# Fitting an antibody Fv to a Streptomyces ATP-binding protein

How do you grip a surface where small hydrophobic patches lie among charges of both signs? That is the problem at this site on an ATP-binding protein from Streptomyces, where a helix runs beside a strand and nearby loops. Covering anything greasy also brings the binder close to arginines and carboxylates.

Target sequence: MPSSPDTLTYSLTLPAKPTSSRIARVATRAALQGHGLEDMADAVVQVVGELIACACRFTPGGEMYVSLRYREGALRVVLYDGHRRHEHPRLVEACDARRRVALRVLGCVVRECDGEWGFGEAREPGGGTRMWAVVPWRGARGYAGVE

Starting Fv: VH: QVQLVQSGAEVKKPGSSVKVSCKASGGGIRDDQISWVRQAPGQGLEWMGWITLILGRLNYAQKFQGRVIITADESSNTAYMELNSLKSEDTAVYYCAKNDLYPRGGYYEGRSPYFEIWGQGTMVTVSS VL: DIVLTQTPLSLPVSLGDQASISCRSSQSFLHSDGNSLVHWYLQKPGQSPKLLIYKVSNRASGVPDRFSGSGSGTDFTLKISRVEAEDLGVYFCSQKGLGNRITFGAGTKLELK

Predicted complex (target, then binder):
Amino acid sequence: MPSSPDTLTYSLTLPAKPTSSRIARVATRAALQGHGLEDMADAVVQVVGELIACACRFTPGGEMYVSLRYREGALRVVLYDGHRRHEHPRLVEACDARRRVALRVLGCVVRECDGEWGFGEAREPGGGTRMWAVVPWRGARGYAGVE
Amino acid sequence: QVQLVQSGAEVKKPGSSVKVSCKASGGGIRDDQISWVRQAPGQGLEWMGWITLILGRLNYAQKFQGRVIITADESSNTAYMELNSLKSEDTAVYYCAKNDLYPRGGYYEGRSPYFEIWGQGTMVTVSS
Amino acid sequence: DIVLTQTPLSLPVSLGDQASISCRSSQSFLHSDGNSLVHWYLQKPGQSPKLLIYKVSNRASGVPDRFSGSGSGTDFTLKISRVEAEDLGVYFCSQKGLGNRITFGAGTKLELK
């Protein structure tokens, strides 16, 4: 029996490596299926893949934390990587510009699903970058071609 | 400032095909969603489909599935709509329209799609 | 696909009148994610449609404040507090439906009596 969609809470800590992308995508699809959210899988799995690819560029070999949470018709994906925020405003601006380019595909997927996304400084001590996406259930079904 | 400029009016016979072009200027189309919308004389707006070039994705209205082909060429910054097996009922003005799937600014937030930029329209007349 | 029903189909007015146009969606949400957002376009004679109101109530750039939008669920309304000659034309609502397909209402023609 699948669990209620509103109980989906799922997280992983993984090294920022290409093999972690495969593991996280498989686990994500399985978690969605187990909560009756399989119609979201095409969109959400792609979002997870794009977030991990970005983390691999900015913190190769570092550690990353991926979190999924479904509440009230939308899935929230959050990824924390270890990329320390630069102290100088010019370097922050340049680094953010590079990250925006790296997340271009994610942005288009999320927008096609009528969702939201962003990134910024992680609130945790020691720094890092938090990237996030909110993917509405209705939009993710439309992305998959489900009517 | 982005503009969409469409190809000129066409007169076609029933059973033939038409291909309308939509060239963007003032910005690339790679990150855009380009829709095609038609309007028969004296009638309302009818969405035909869209292409999202960066994702390689297409979506067609059920009514036009099998008759419409939407393509884009990033190098010429041009989208195309081809409608096959034309009938007199296909006489209409054909518009392209876009929304920006990747807006500029700090944090990026998604928005339900709406068409901010429209082409000038291309009249296609289908008559014997 | 969803159906957007606009009423009235024709709205005769005198300049300075208030005008109200309705758009009703055939589909209600089964989830509370708020994806039933309606947009409004104005098409003047001989012109392409132009965005007027997006996401129910937000005026597009350059749209005067005499235009207002409201609504929720399946019922949406566009109001014009004082109709001016430049407001004449056909008003269309639109919504993204299931399967990520777009629907337009049939249009409401705002015209002089």

All structures and binding outcomes here come from a prediction model, with nothing measured. Numbering is sequential along each chain, and binder residues are labelled heavy or light. Each mutant is compared with the working design, meaning the best so far.

## Alanine in place of light Asn100

This change is predicted to make the binder less sticky toward the target. Light Asn100, in CDR-L3, rests against target Gly142. The mutant has no reliable pose, so I can only infer that a methyl group poorly replaces the polar amide. Asparagine stays.

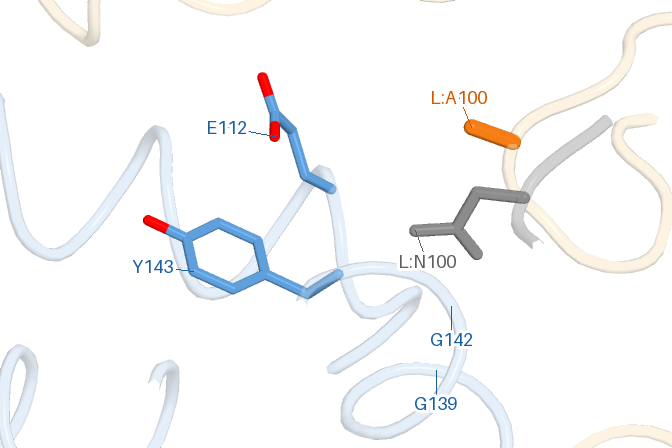
Alanine in place of light Asn100 near target Glu112, Gly139, Gly142 and Tyr143, with the old side chain gray, the new one orange and target residues blue. Here and below, any dashes link polar atoms that lie close in one sampled model; the discussion ignores those that don't recur across predictions.

## Glycine in place of heavy Glu109

With glycine here, the complex is predicted to form more readily, and this becomes the working design. The CDR-H3 glutamate only grazes target Arg111 and Gly115. Glycine grazes those and Glu116, while heavy Tyr107 loses its hydrogen bond to the target Phe119 backbone. The contacts don't explain the gain, but removing bulk and charge may let the loop settle more comfortably.

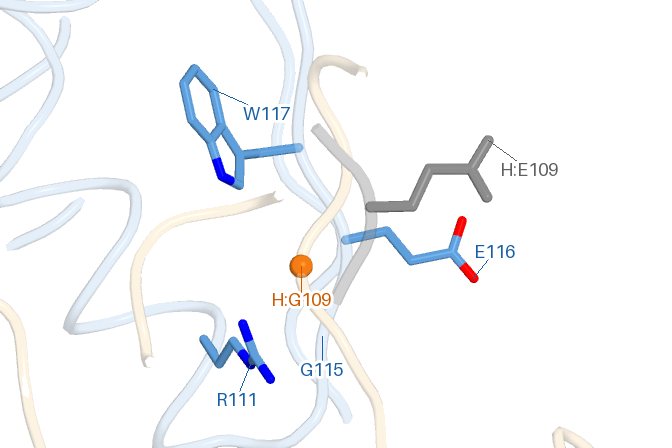
Glycine in place of heavy Glu109, with target Arg111, Gly115, Glu116 and Trp117.

## Glutamate in place of heavy Ile54

Introduced into CDR-H2, glutamate is a large setback for predicted binding and is dropped. Isoleucine lies against Arg104, Val105 and Cys108 on the target helix. An acid beside an arginine sounds attractive, but the mutant finds no dependable pose. Probably the patch is too nonpolar to repay stripping water from a carboxylate.

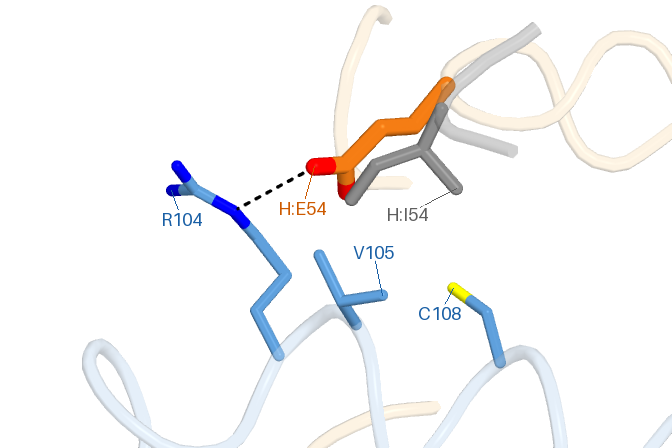
Glutamate in place of heavy Ile54, with target Arg104, Val105 and Cys108.

## Tyrosine in place of light Leu37

Against the working design, this mutant is predicted to bind far worse, so leucine stays. This CDR-L1 residue has no consistent target contact at this stage, and the mutant cannot be placed with confidence. Contacts offer no explanation, though the larger ring might crowd neighbouring loops.

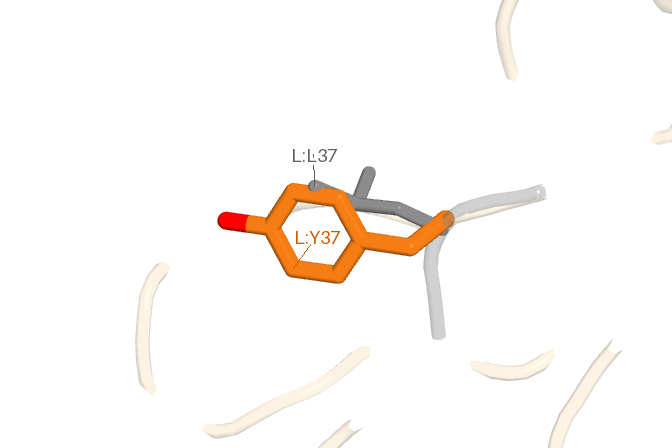
Tyrosine in place of light Leu37, overlaid on the earlier design's pose, with no target residue close enough to draw.

## Phenylalanine in place of heavy Tyr108

The computed verdict is detrimental, and tyrosine stays. In CDR-H3, heavy Tyr108 leans on target Glu116 and shares a backbone hydrogen bond with Trp117. The mutant's pose is uncertain. Since only the hydroxyl is removed, I suspect that a polar tip suits the neighbouring carboxylate better than a bare ring does.

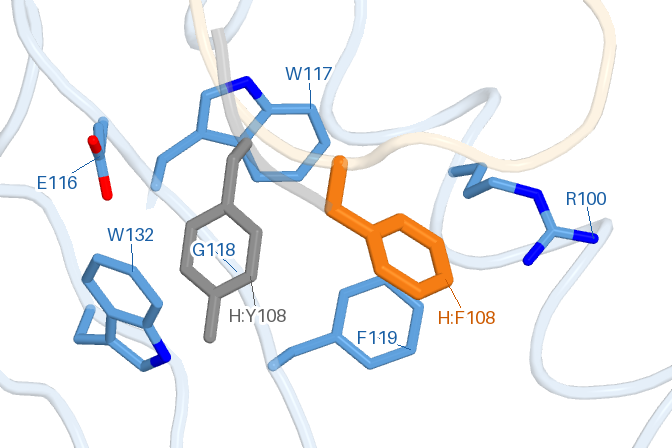
Phenylalanine in place of heavy Tyr108, with target residues including Glu116, Trp117 and Trp132.

## Leucine in place of heavy Pro103

Leucine leaves the binder less sticky in the model and is not kept. Heavy Pro103 sits against target Trp117, whereas the mutant has no trustworthy pose. Both side chains are nonpolar, so what goes missing may be proline's compact shape or its restraint on the CDR-H3 backbone.

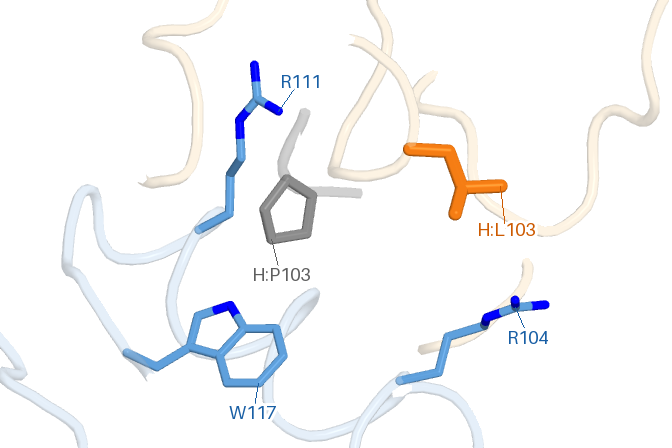
Leucine in place of heavy Pro103, overlaid on the earlier pose, with target Arg104, Arg111 and Trp117.

## Valine in place of heavy Arg57

After this change, the complex is predicted to form much less readily, so arginine stays. From CDR-H2 it lies against target Glu112 and Tyr143, forming a salt bridge with the first and a hydrogen bond to the backbone of the second. No convincing pose emerges for valine, whose short, uncharged side chain could supply neither bond.

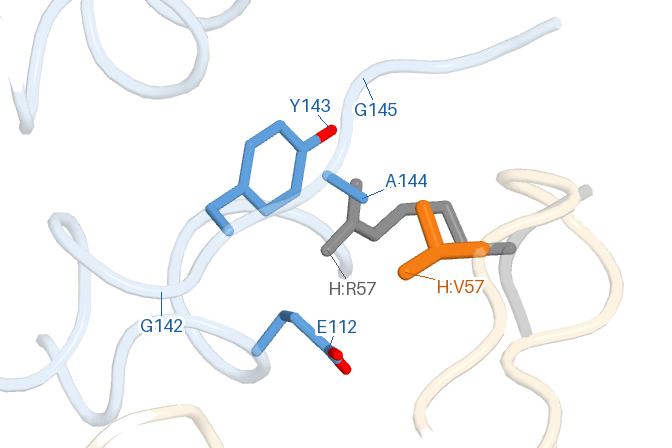
Valine in place of heavy Arg57, with target residues including Glu112 and Tyr143.

## Arginine in place of heavy Tyr107

Introduced into CDR-H3, arginine is a large improvement for predicted binding and joins Gly109 in the working design. Tyrosine rests only on target Gly118. Arginine lies against Asp96 and Phe119, forms a salt bridge with Asp96 and pairs its backbone with that of Phe119.

Elsewhere, heavy Gly109 gains a backbone hydrogen bond with target Trp117, heavy Gly106 gains one to target Arg100, and light His31 meets target Trp137. The new charge pair and closer fit along the strand apparently outweigh two costs: the like charge of target Arg85 nearby, and a lost backbone hydrogen bond from heavy Asp100 to target Arg111.

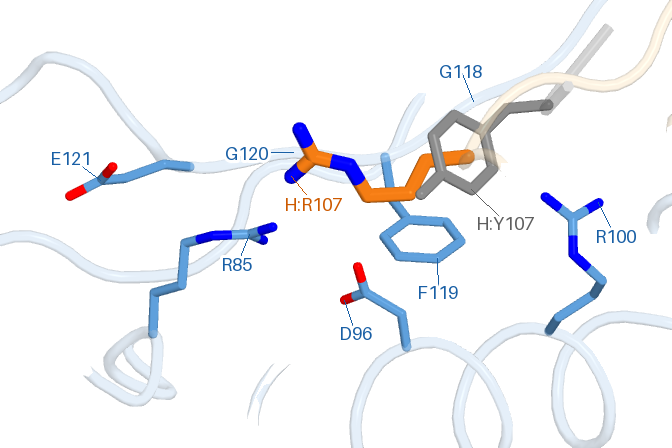
Arginine in place of heavy Tyr107, with target residues including Arg85, Asp96, Gly118 and Phe119.

## Tryptophan in place of light Arg101

Next to the working design, this mutant is predicted to bind far worse and is discarded. The CDR-L3 arginine forms a salt bridge with target Glu147, while tryptophan finds no lasting contact. Light His31 shifts from target Trp137 to Asp114, light Asp33 leaves target Gly73, and heavy Asp100 regains its bond to target Arg111. That reshuffling seems not to cover the lost charge pair.

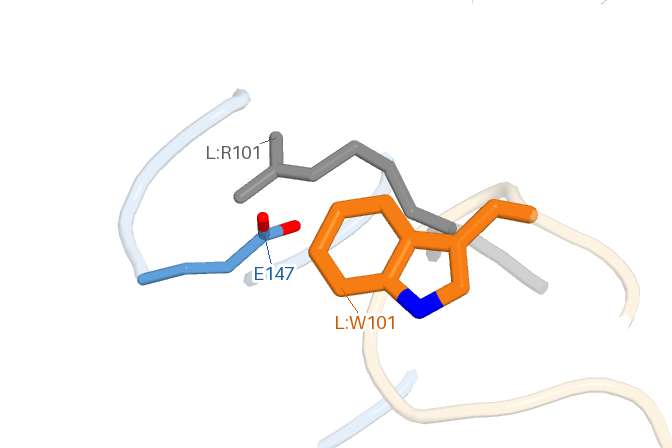
Tryptophan in place of light Arg101, with target Glu147.

## Isoleucine in place of heavy Arg57

The model's verdict is strongly detrimental, and arginine again stays. Its salt bridge to target Glu112 and hydrogen bond to the Tyr143 backbone are beyond isoleucine, and the mutant has no reliable pose. Taken with valine, this suggests that branched hydrocarbon cannot substitute for reach and positive charge here.

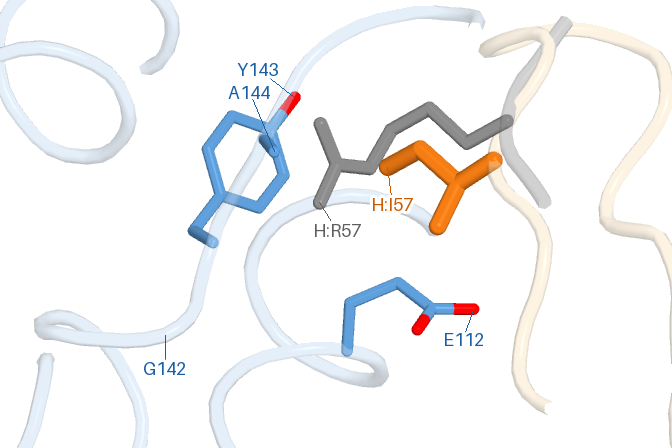
Isoleucine in place of heavy Arg57, with target Glu112, Gly142, Tyr143 and Ala144.

## Serine in place of light Asn100

Serine is predicted to make the binder far less sticky and is not kept. By now light Asn100 hydrogen-bonds to the backbones of target Glu112 and Gly139, besides touching Gly142. The mutant's placement is uncertain. Since both alanine and polar serine lose ground, the amide's length and bonding geometry probably matter.

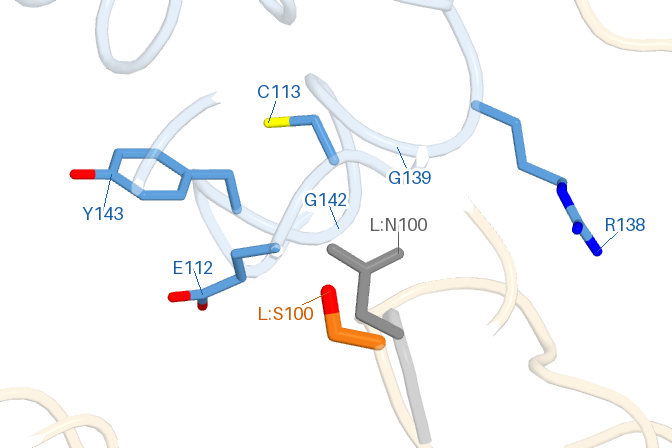
Serine in place of light Asn100, overlaid on the earlier pose, with target residues including Glu112, Gly139 and Gly142.

## Glutamate in place of heavy Gly109

With the original glutamate restored, the complex is predicted to form much less readily, so glycine stays. Glycine's backbone bonds to that of target Trp117, whereas glutamate merely brushes Gly115, Trp117, Gly118 and Trp132. Heavy Arg107 also loses its contact and salt bridge with target Asp96, and heavy Gly106 its bond to target Arg100. I infer that glycine lets the loop lie close enough for its neighbours to engage.

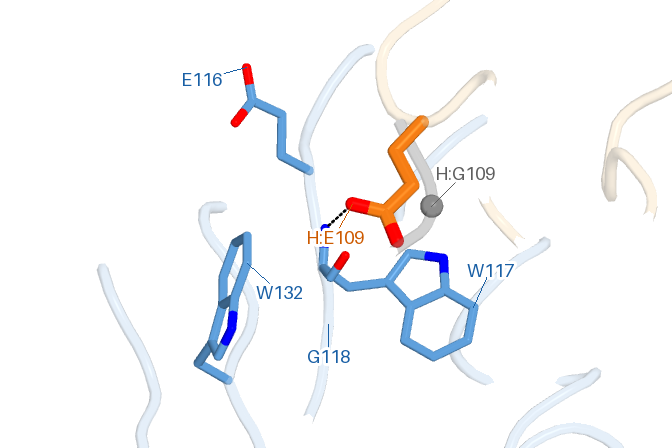
Glutamate in place of heavy Gly109, with target Glu116, Trp117, Gly118 and Trp132.

## Phenylalanine in place of heavy Gln33

Placed in CDR-H1, phenylalanine improves predicted binding and enters the working design. Glutamine hardly reaches target Glu112, while the ring settles against target Arg111, a plausible partner for an aromatic face. Heavy Thr52, Asn99 and Leu101 also gain contacts with target Cys108, Arg111 and Arg104, respectively, although light His31 leaves target Trp137. The benefit may come from a snugger fit along the helix.

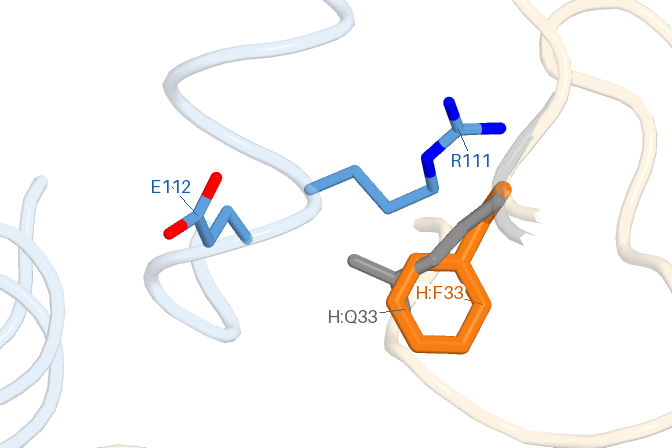
Phenylalanine in place of heavy Gln33, with target Arg111 and Glu112.

## Asparagine in place of heavy Leu55

Compared with the working design, this mutant is predicted to bind far worse, so leucine stays. In CDR-H2 it covers target Cys108 and Val109. Asparagine yields no dependable pose, likely because an amide of similar size gets little in return for burial against these nonpolar side chains.

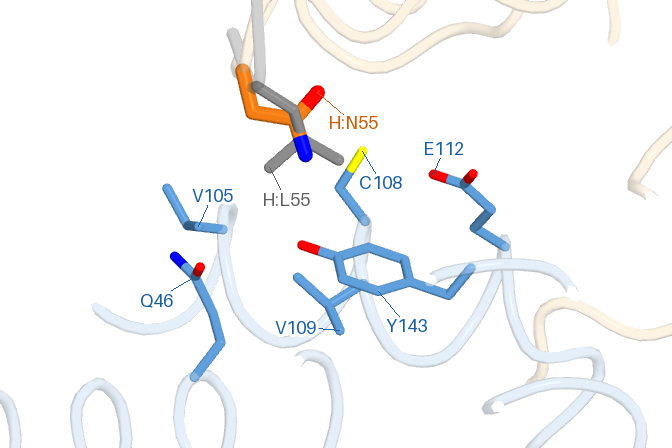
Asparagine in place of heavy Leu55, with target residues including Val105, Cys108 and Val109.

## Valine in place of light Leu30

The predicted effect is detrimental, and leucine stays. Neither residue holds a target contact from this CDR-L1 position. Heavy Thr52 actually gains a hydrogen bond to target Glu112, and heavy Arg111 meets target Gly115, so the contacts don't account for the loss. Leucine may support the loop's shape.

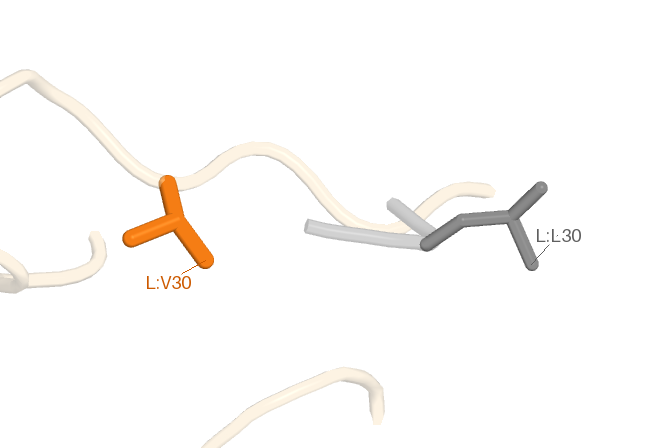
Valine in place of light Leu30, with the old binder overlaid on the new pose and no target residue close enough to draw.

## Leucine in place of light Arg101

Leucine renders the binder less sticky in the model and is dropped. The salt bridge to target Glu147 disappears, and leucine makes no stable contact of its own. Heavy Thr52 gains a hydrogen bond to target Glu112 and light Leu98 meets target Arg138, apparently without compensating. As with tryptophan, the missing positive charge is the likely cause.

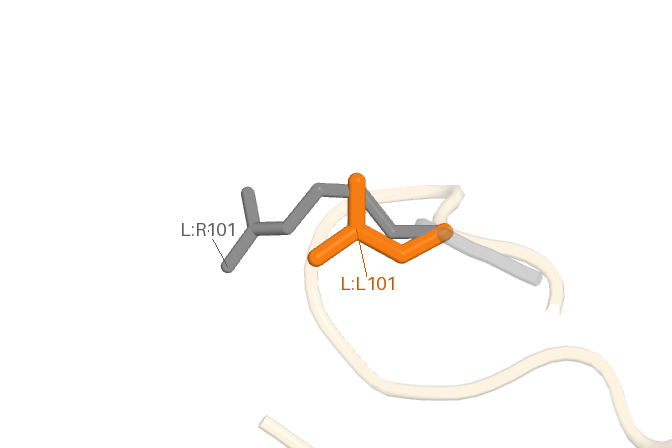
Leucine in place of light Arg101, with the old binder overlaid on the new pose and no target residue close enough to draw.

## The resulting design

The best design carries three heavy-chain changes: phenylalanine in place of Gln33, arginine in place of Tyr107 and glycine in place of Glu109. It is predicted to bind far better than the starting Fv, with a confidently modelled interface.

Final Fv: VH: QVQLVQSGAEVKKPGSSVKVSCKASGGGIRDDFISWVRQAPGQGLEWMGWITLILGRLNYAQKFQGRVIITADESSNTAYMELNSLKSEDTAVYYCAKNDLYPRGGRYGGRSPYFEIWGQGTMVTVSS VL: DIVLTQTPLSLPVSLGDQASISCRSSQSFLHSDGNSLVHWYLQKPGQSPKLLIYKVSNRASGVPDRFSGSGSGTDFTLKISRVEAEDLGVYFCSQKGLGNRITFGAGTKLELK

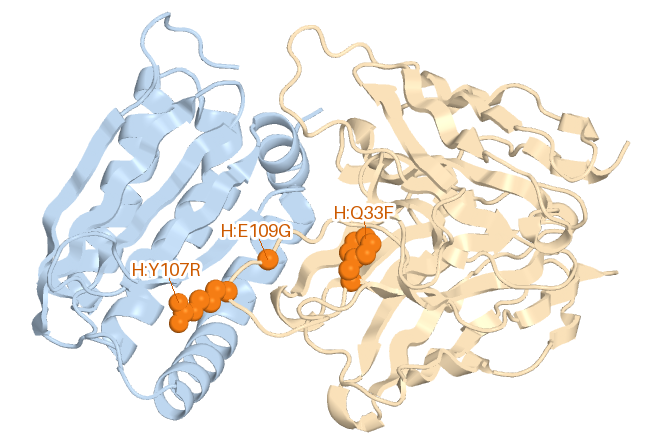
The whole final complex, with the target pale blue, the binder pale orange and side chains that differ from the start as orange spheres.

## What this target wants from a binder

On the target helix, the predictions favor nonpolar cover: heavy Ile54 and Leu55 over Val105, Cys108 and Val109, and the ring of heavy Phe33 against Arg111.

Around that patch, they favor long, positive side chains facing target acids. Heavy Arg57 pairs with Glu112, light Arg101 with Glu147, and heavy Arg107 with Asp96 and, in the final model, Glu121.

Along the target strand, they favor a close-fitting CDR-H3, with glycine at heavy 109, proline at heavy 103 and tyrosine at heavy 108, which ends up hydrogen-bonded to target Glu116. Light Asn100 is preferred with its full amide.

The predictions argue against polar groups on the hydrophobic patch, hydrophobic replacements for the salt-bridging arginines at heavy 57 and light 101, and glutamate at heavy 109. They also favor leaving light Leu30 and Leu37 alone, since a residue with little target contact can still matter.